The target is a protein adenylyltransferase from Methanocorpusculum sp.

Target sequence: MRDHVLSLLAEHIQEIRTRFGIDTLQLFGSVSRGEDTPLSDIDLLYTFQPGALSLEHVAGLEDYLEDLFERRVDLVSRKWINPYFRDTVLREAISV

Starting nanobody, numbered sequentially rather than by an antibody scheme: EVQLVESGGGLVQAGGSLRLSCVASGIINNKYFMAWYRQPPGNERDWVATIFRRRIDYADSVKGRFTVSRDNAKNTLYLQMNSLEPEDTATYYCWDKNRKIWGQGTLVTVSS

Backbone model:
């Protein structure tokens, strides 16, 4: 599933950036490690372009991606990663 | 508070069919990640199937025999079970991942 997710994200990254004000997007979690199951969420780290911070952008992006992947998507702000998990998350993260 | 109620369980001979329903008291449209689980007597709950948007996934043990569908207008999730085997005997549960709630279960007994 990892390569499929990365391929679709790369295909849509320009739209994601322009519609939702996203600067960077990275894949992490079980999908990035190749350990996903049908029950797994797709975990993504994001940053906003300057001045683009918006709850509507996050909610819109979540719905867009869930429609695209037909899987649950968990969006996590790179600025606000839980400190307990930060090193693990960043080590396994794969840039789009 | 949203509740899930399963029905349609019963006693069926091996090779037979049953259709289970899971009726929700709230919305369970395509934005809800729903699942069927089953718990054989004396065992842990095992995953059976998931549905989210247009995607449906099945456990290997039920592929080709079981079919999940959803009726959004009725807030109902279905499990069509065909070619039933004694190993399918279990209490079947509906699960809503978004709300983290379970139904009470419906018992399916498959006799040889």
């Amino acid at each position: 599933m990892r390569d499929h997710v990365l391929s679709l994200l790369a295909e849509h990254i320009q739209e994601i950036r322009t519609r939702f004000g996203i600067d960077t997007l990275q894949l992490f979690g079980s999908v990035s490690r190749g350990e996903d199951t049908p029950l797994s969420d797709i975990d993504l780290l994001y940053t906003f372009q300057p001045g683009a911070l918006s709850l509507e952008h996050v909610a819109g992006l979540e719905d867009y991606l869930e429609d695209l992947f037909e899987r649950r998507v968990d969006l996590v702000s790179r600025k606000w990663i839980n400190p307990y998990f930060r090193d693990t998350v960043l080590r396994e993260a794969i840039s789009v | 508070e949203v509740q899930l109620v399963e029905s349609g369980g019963g006693l069926v001979q091996a090779g037979g069919s049953l259709r289970l329903s899971c009726v929700a008291s709230g919305i369970i449209n395509n934005k809800y990640f729903m699942a069927w689980y089953r718990q054989p007597p004396g065992n842990e709950r095992d995953w059976v199937a998931t549905i989210f948007r247009r995607r449906i996934d099945y456990a290997d043990s039920v592929k080709g025999r079981f079919t999940v569908s959803r009726d959004n207008a009725k807030n109902t999730l279905y499990l069509q079970m065909n070619s039933l085997e004694p190993e399918d005997t279990a209490t079947y549960y509906c699960w809503d991942k978004n709300r983290k709630i379970w139904g009470q279960g419906t018992l399916v007994t498959v006799s040889s």

Every structure and every verdict on binding here comes from prediction, not measurement.

## Round 1: F33M

The substitution F33M, in the binder's CDR1, is predicted to be deleterious. The phenylalanine rests against target L39 and R72, whereas the methionine variant cannot be placed on the target with confidence. Methionine is also hydrophobic, so the fault may lie in its flexible, unbranched shape. The starting design remains the incumbent.

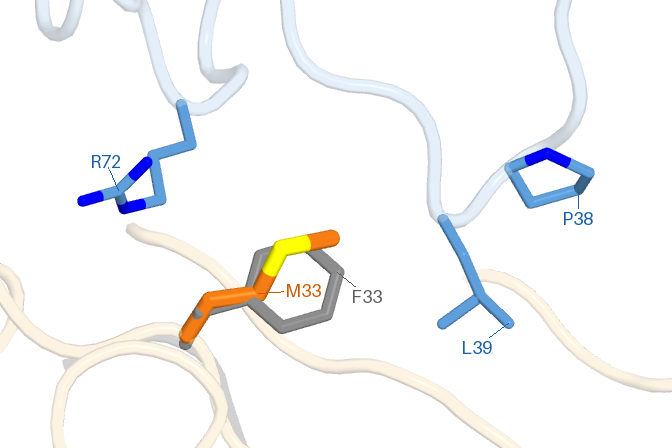
F33M with target P38, L39 and R72, showing the old side chain in gray, the new in orange and target residues in blue. These views use one predicted model apiece and draw its polar contacts as dashes; the text goes by what most predictions agree on, which may be fewer bonds.

## Round 2: R54K

In CDR2, R54K is predicted to be neutral. The arginine lies against target E70 and forms a salt bridge with it, while lysine keeps the positive charge but only grazes that glutamate. This bridge therefore seems to contribute little. With nothing gained, the incumbent stands.

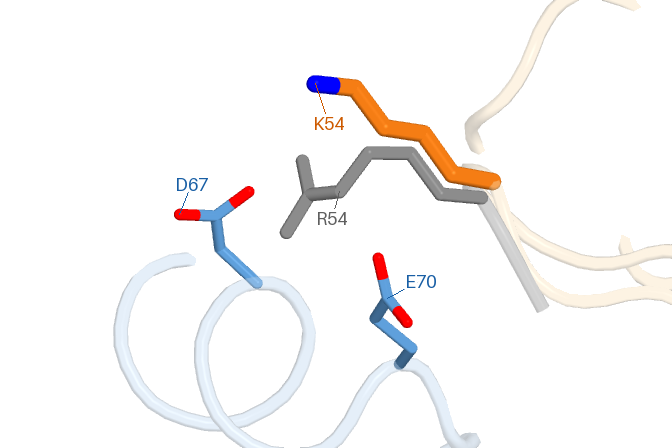
R54K beside target D67 and E70.

## Round 3: R55L

The neighbouring CDR2 substitution, R55L, is predicted to be very harmful. Binder R55 contacts target E70 and R71, which puts two positive side chains close together. Leucine removes that apparent repulsion, yet no reliable pose emerges. The arginine's reach and polar tip probably offer more than the like charge costs, and it is retained.

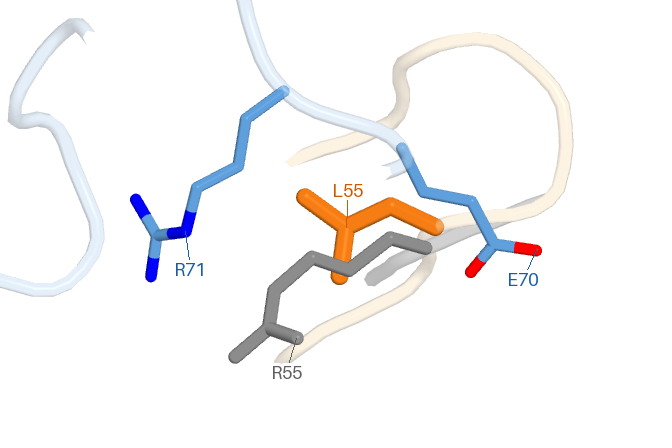
R55L beside target E70 and R71.

## Round 4: F52D

A strongly deleterious effect is predicted for F52D in CDR2, and it is discarded. The phenylalanine ring sits among target E66, E70, R71 and R72; with aspartate, the binder's placement becomes uncertain. Although these target residues are charged, their side chains have hydrocarbon stems that can support a ring. A short carboxylate would give up that packing and might repel the glutamates.

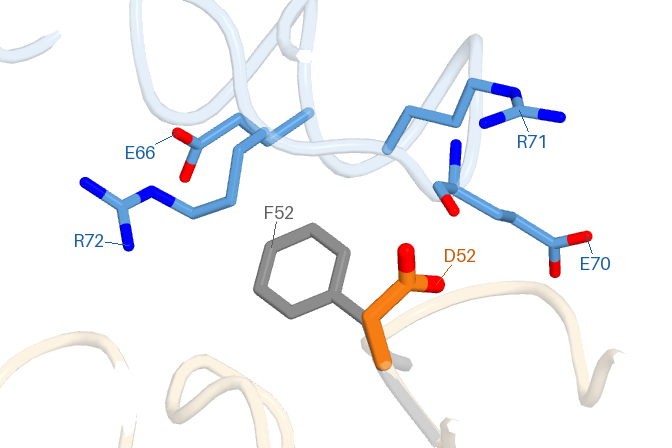
F52D laid onto the incumbent's pose, with target E66, E70, R71 and R72.

## Round 5: R55E

Reversing a CDR2 charge with R55E is predicted to be severely harmful. Glutamate might in principle pair with target R71, but the arginine it replaces also touches target E70, and the variant finds no convincing pose. Judging a charge by a single neighbour can mislead on a surface this rich in acids. The incumbent is unchanged.

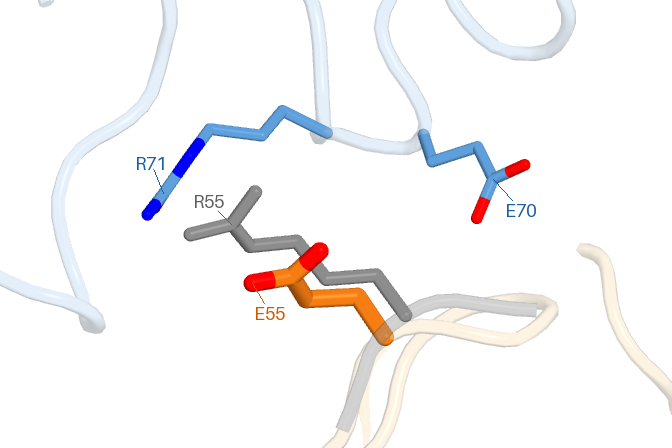
R55E with target E70 and R71.

## Round 6: N98R

N98R, in CDR3, is predicted to be harmful and is not adopted. The asparagine lightly brushes target R72, while the arginine holds no stable contact, perhaps because the like charges avoid each other. Elsewhere, binder K31 gains a salt bridge to target D63, but binder T50 loses its packing against target L39.

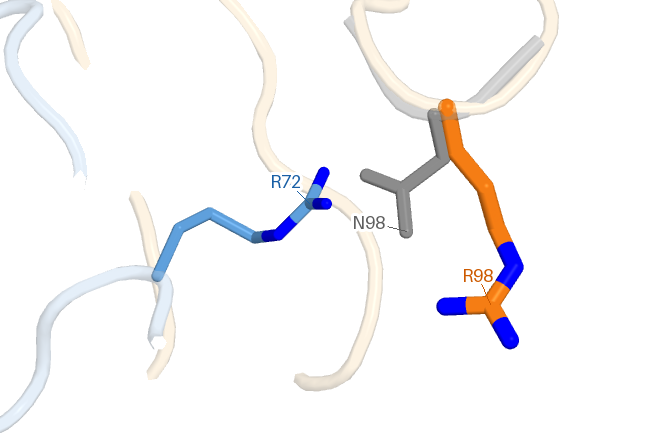
N98R near target R72.

## Round 7: R53V

The CDR2 substitution R53V is predicted to be beneficial. Arginine forms salt bridges with target D63 and E66 and lies along E66 and E70; valine keeps only the E70 contact. However, binder K31 now forms salt bridges with target D63 and D67 and a hydrogen bond to the D63 backbone.

A plausible reading is that the compact valine gives K31 access to this acidic helix, so that one residue's lost contacts are repaid by another. The variant becomes the incumbent.

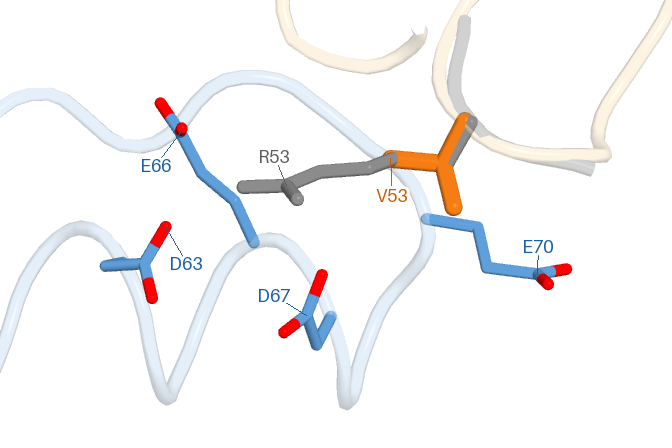
R53V with target D63, E66, D67 and E70.

## Round 8: R54K

Repeated alongside V53, R54K is again predicted to be harmless, though of no benefit. As before, the arginine's packing and salt bridge with target E70 dwindle to a glancing contact. The position thus tolerates either positive residue in both backgrounds, and the incumbent keeps R54.

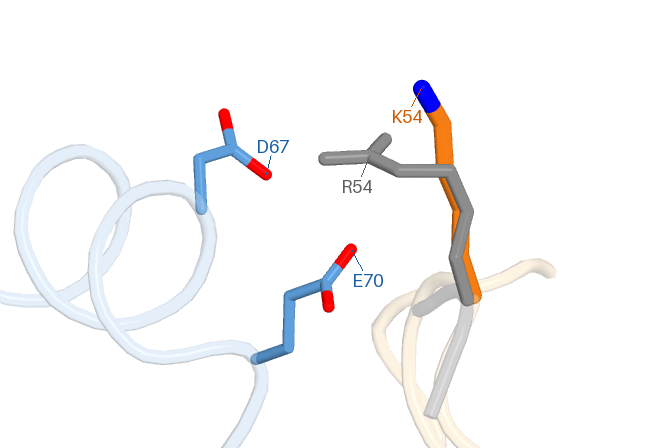
R54K in the V53 background, with target D67 and E70.

## Round 9: N98I

In CDR3, N98I is predicted to be highly deleterious. Isoleucine packs against target R72, which asparagine only skims, but binder K31 loses its hydrogen bond to the target D63 backbone and its salt bridge to D67. Closer local contact may come at the price of shifting the binder on the helix. N98 stays.

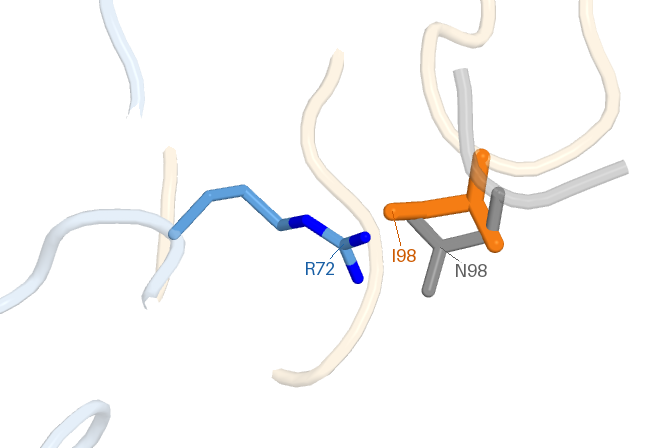
N98I beside target R72.

## Round 10: F52W

Enlarging the CDR2 ring through F52W is predicted to be very harmful. Phenylalanine's contacts with target E66, E70, R71 and R72 give way to a complex with no dependable arrangement. Taken with F52D, this suggests a site that needs a ring of a particular size, with tryptophan too bulky to fit. The incumbent is retained.

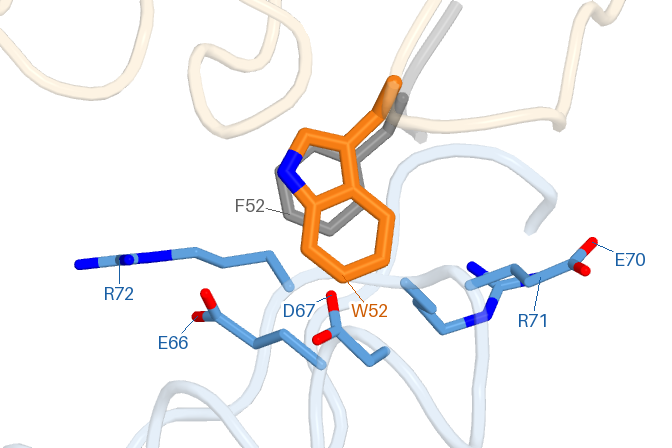
F52W among target E66, D67, E70, R71 and R72.

## Round 11: T50V

T50V, in CDR2, is predicted to be helpful and is carried forward. Valine exchanges threonine's hydroxyl for a methyl at nearly the same size, and in this background both residues make only marginal contact with target P38 and L39.

The visible changes lie elsewhere. Binder R55 gains hydrogen bonds to the backbones of target P38 and E70, and binder R54 gains a salt bridge to target D67, while binder K31 loses its D63 backbone bond and D67 bridge. A nonpolar side chain may settle better beside the target's proline and leucine, though the local contacts alone do not explain the gain.

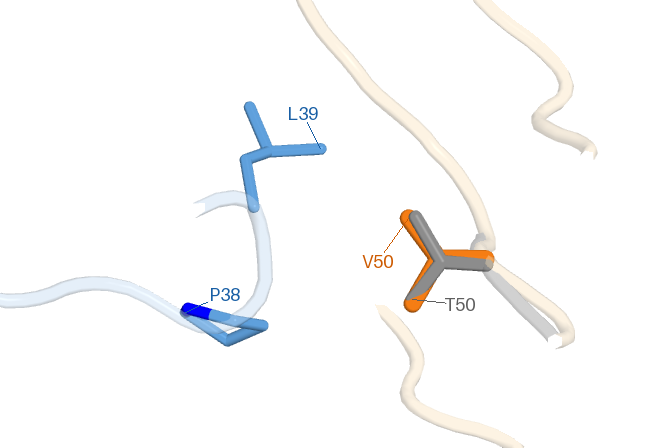
T50V near target P38 and L39.

## Round 12: K31Y

The prediction for K31Y, in CDR1, is strongly deleterious. Although the lysine hardly reaches target D63 in this incumbent, the tyrosine variant has no well-defined pose. So faint a contact does not account for so large a loss. Positive charge near the acidic helix may matter even without close pairing, or the ring may not fit. K31 is kept.

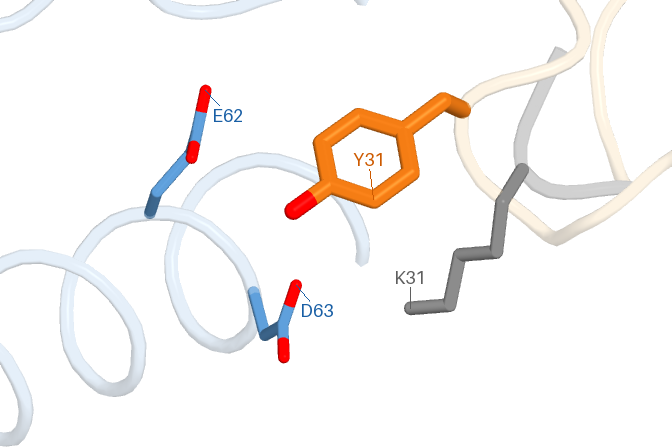
K31Y superimposed on the incumbent's pose, with target E62 and D63.

## Round 13: F33L

F33L, also in CDR1, is predicted to be beneficial and gives the new incumbent. Leucine keeps the contact with target R72 and gives up that with L39. Binder K31 recovers its bond to the target D63 backbone and its D67 salt bridge, and now also lies against E66, while binder R54 releases D67.

Given the result with methionine, shape seems to count for more than hydrophobicity alone. A compact, branched side chain may support target R72 while letting CDR1 settle against the helix.

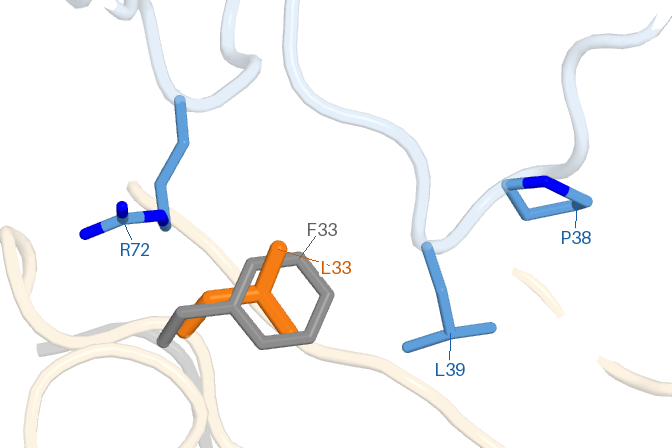
F33L with target P38, L39 and R72.

## Round 14: V53Y

In CDR2, V53Y is predicted to be severely harmful. Tyrosine extends valine's contact with target E70 to include E66 and D67, and binder R54 regains its bridge to D67. Binder K31, however, loses its D63 backbone bond, E66 packing and D67 bridge. Like the original arginine, tyrosine appears to occupy a stretch of helix better left to the lysine. V53 remains.

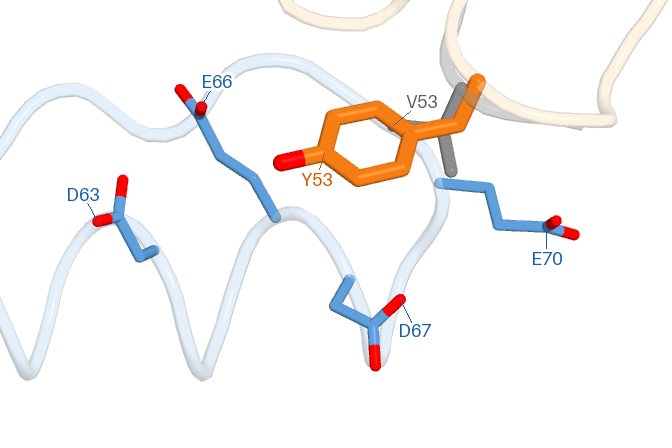
V53Y beside target D63, E66, D67 and E70.

## Round 15: N98T

A large deleterious effect is predicted for N98T in CDR3, and the incumbent holds. Asparagine by now packs against target R72, which threonine scarcely meets. Binder K31 loses the same contacts as with V53Y, while binder R54 gains a salt bridge and a backbone hydrogen bond to target D67. As arginine and isoleucine also fare poorly here, asparagine's particular shape and amide group may help to seat the binder.

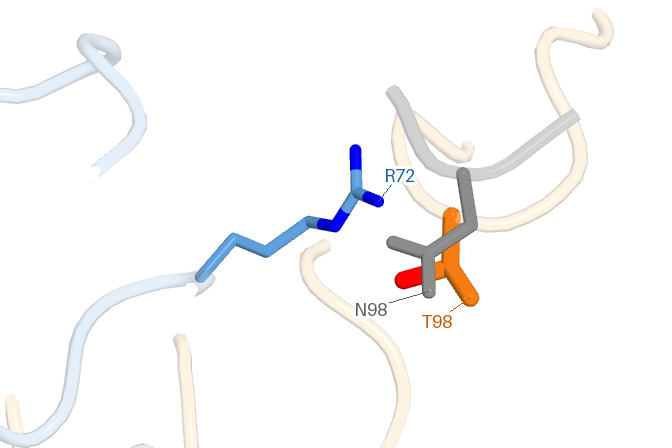
N98T next to target R72.

## Round 16: V50I

Adding a single carbon in CDR2 through V50I is predicted to be highly harmful. Valine now rests on target L39; isoleucine reaches both P38 and L39, but binder K31 loses its packing on target E66. The extra bulk may wedge the surfaces apart, although the changes in contact are small for such a penalty. V50 is retained.

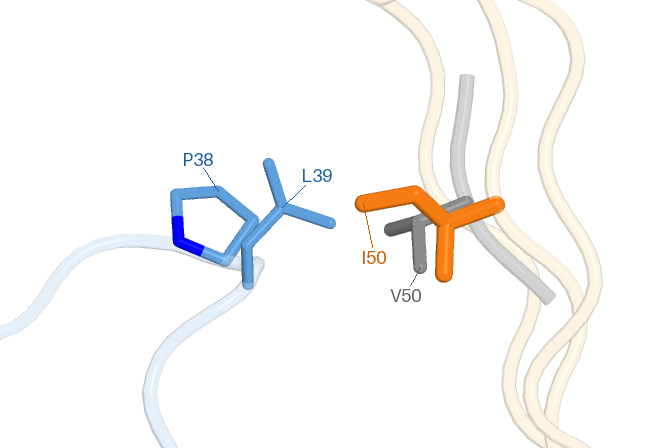
V50I with target P38 and L39.

## Round 17: R55H

R55H, in CDR2, is predicted to be strongly deleterious and is set aside. The incumbent's arginine runs along target R71 and hydrogen-bonds to the backbones of P38 and E70, whereas the histidine variant cannot be reliably positioned. Histidine is shorter and mostly uncharged. Like leucine and glutamate, it presumably cannot replace a long side chain that donates hydrogen bonds in several directions.

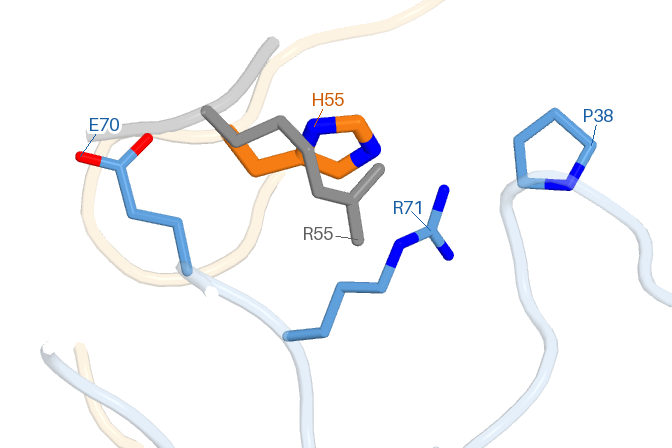
R55H with target P38, E70 and R71.

## The resulting design

The best design is the incumbent from round 13, carrying F33L, T50V and R53V. It is predicted to bind far better than the starting nanobody, and its interface is modelled with confidence.

Final sequence: EVQLVESGGGLVQAGGSLRLSCVASGIINNKYLMAWYRQPPGNERDWVAVIFVRRIDYADSVKGRFTVSRDNAKNTLYLQMNSLEPEDTATYYCWDKNRKIWGQGTLVTVSS

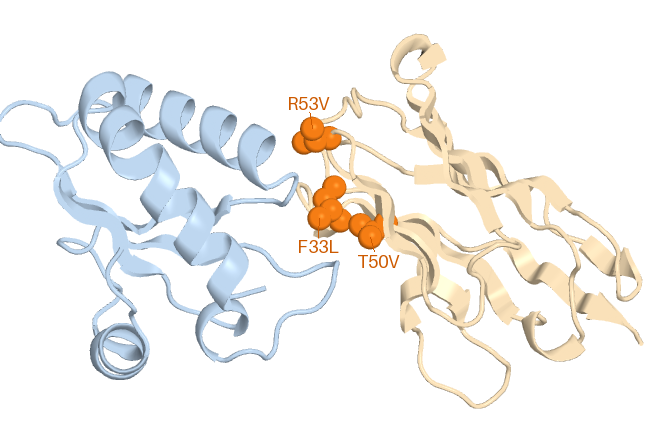
The final complex, with the target in pale blue, the binder in pale orange and side chains that differ from the start as orange spheres.

## What the target asks of a binder

The predictions favor a binder built around F52, which lies among target E66, E70, R71 and R72, and R55, which links the backbones of target P38 and E70. They also favor lysine at binder position 31, facing the acidic helix at D63, E66 and D67, with leucine at 33 and asparagine at 98 against target R72. Valine is the preferred residue of those tried at binder positions 50 and 53, while 54 accepts arginine or lysine.

Binder W47, D57 and K97 complete the interface along the target loop bearing P38, L39 and D41. They are never substituted, so their preferences remain untested.

The predictions disfavor aspartate or tryptophan at binder position 52, methionine at 33, side chains larger than valine at 50 or 53, and every tested replacement of K31, R55 or N98. Extra local packing is a poor guide on this target: the substitutions that add it while eroding the contacts of binder K31 with the helix are all predicted to be very harmful.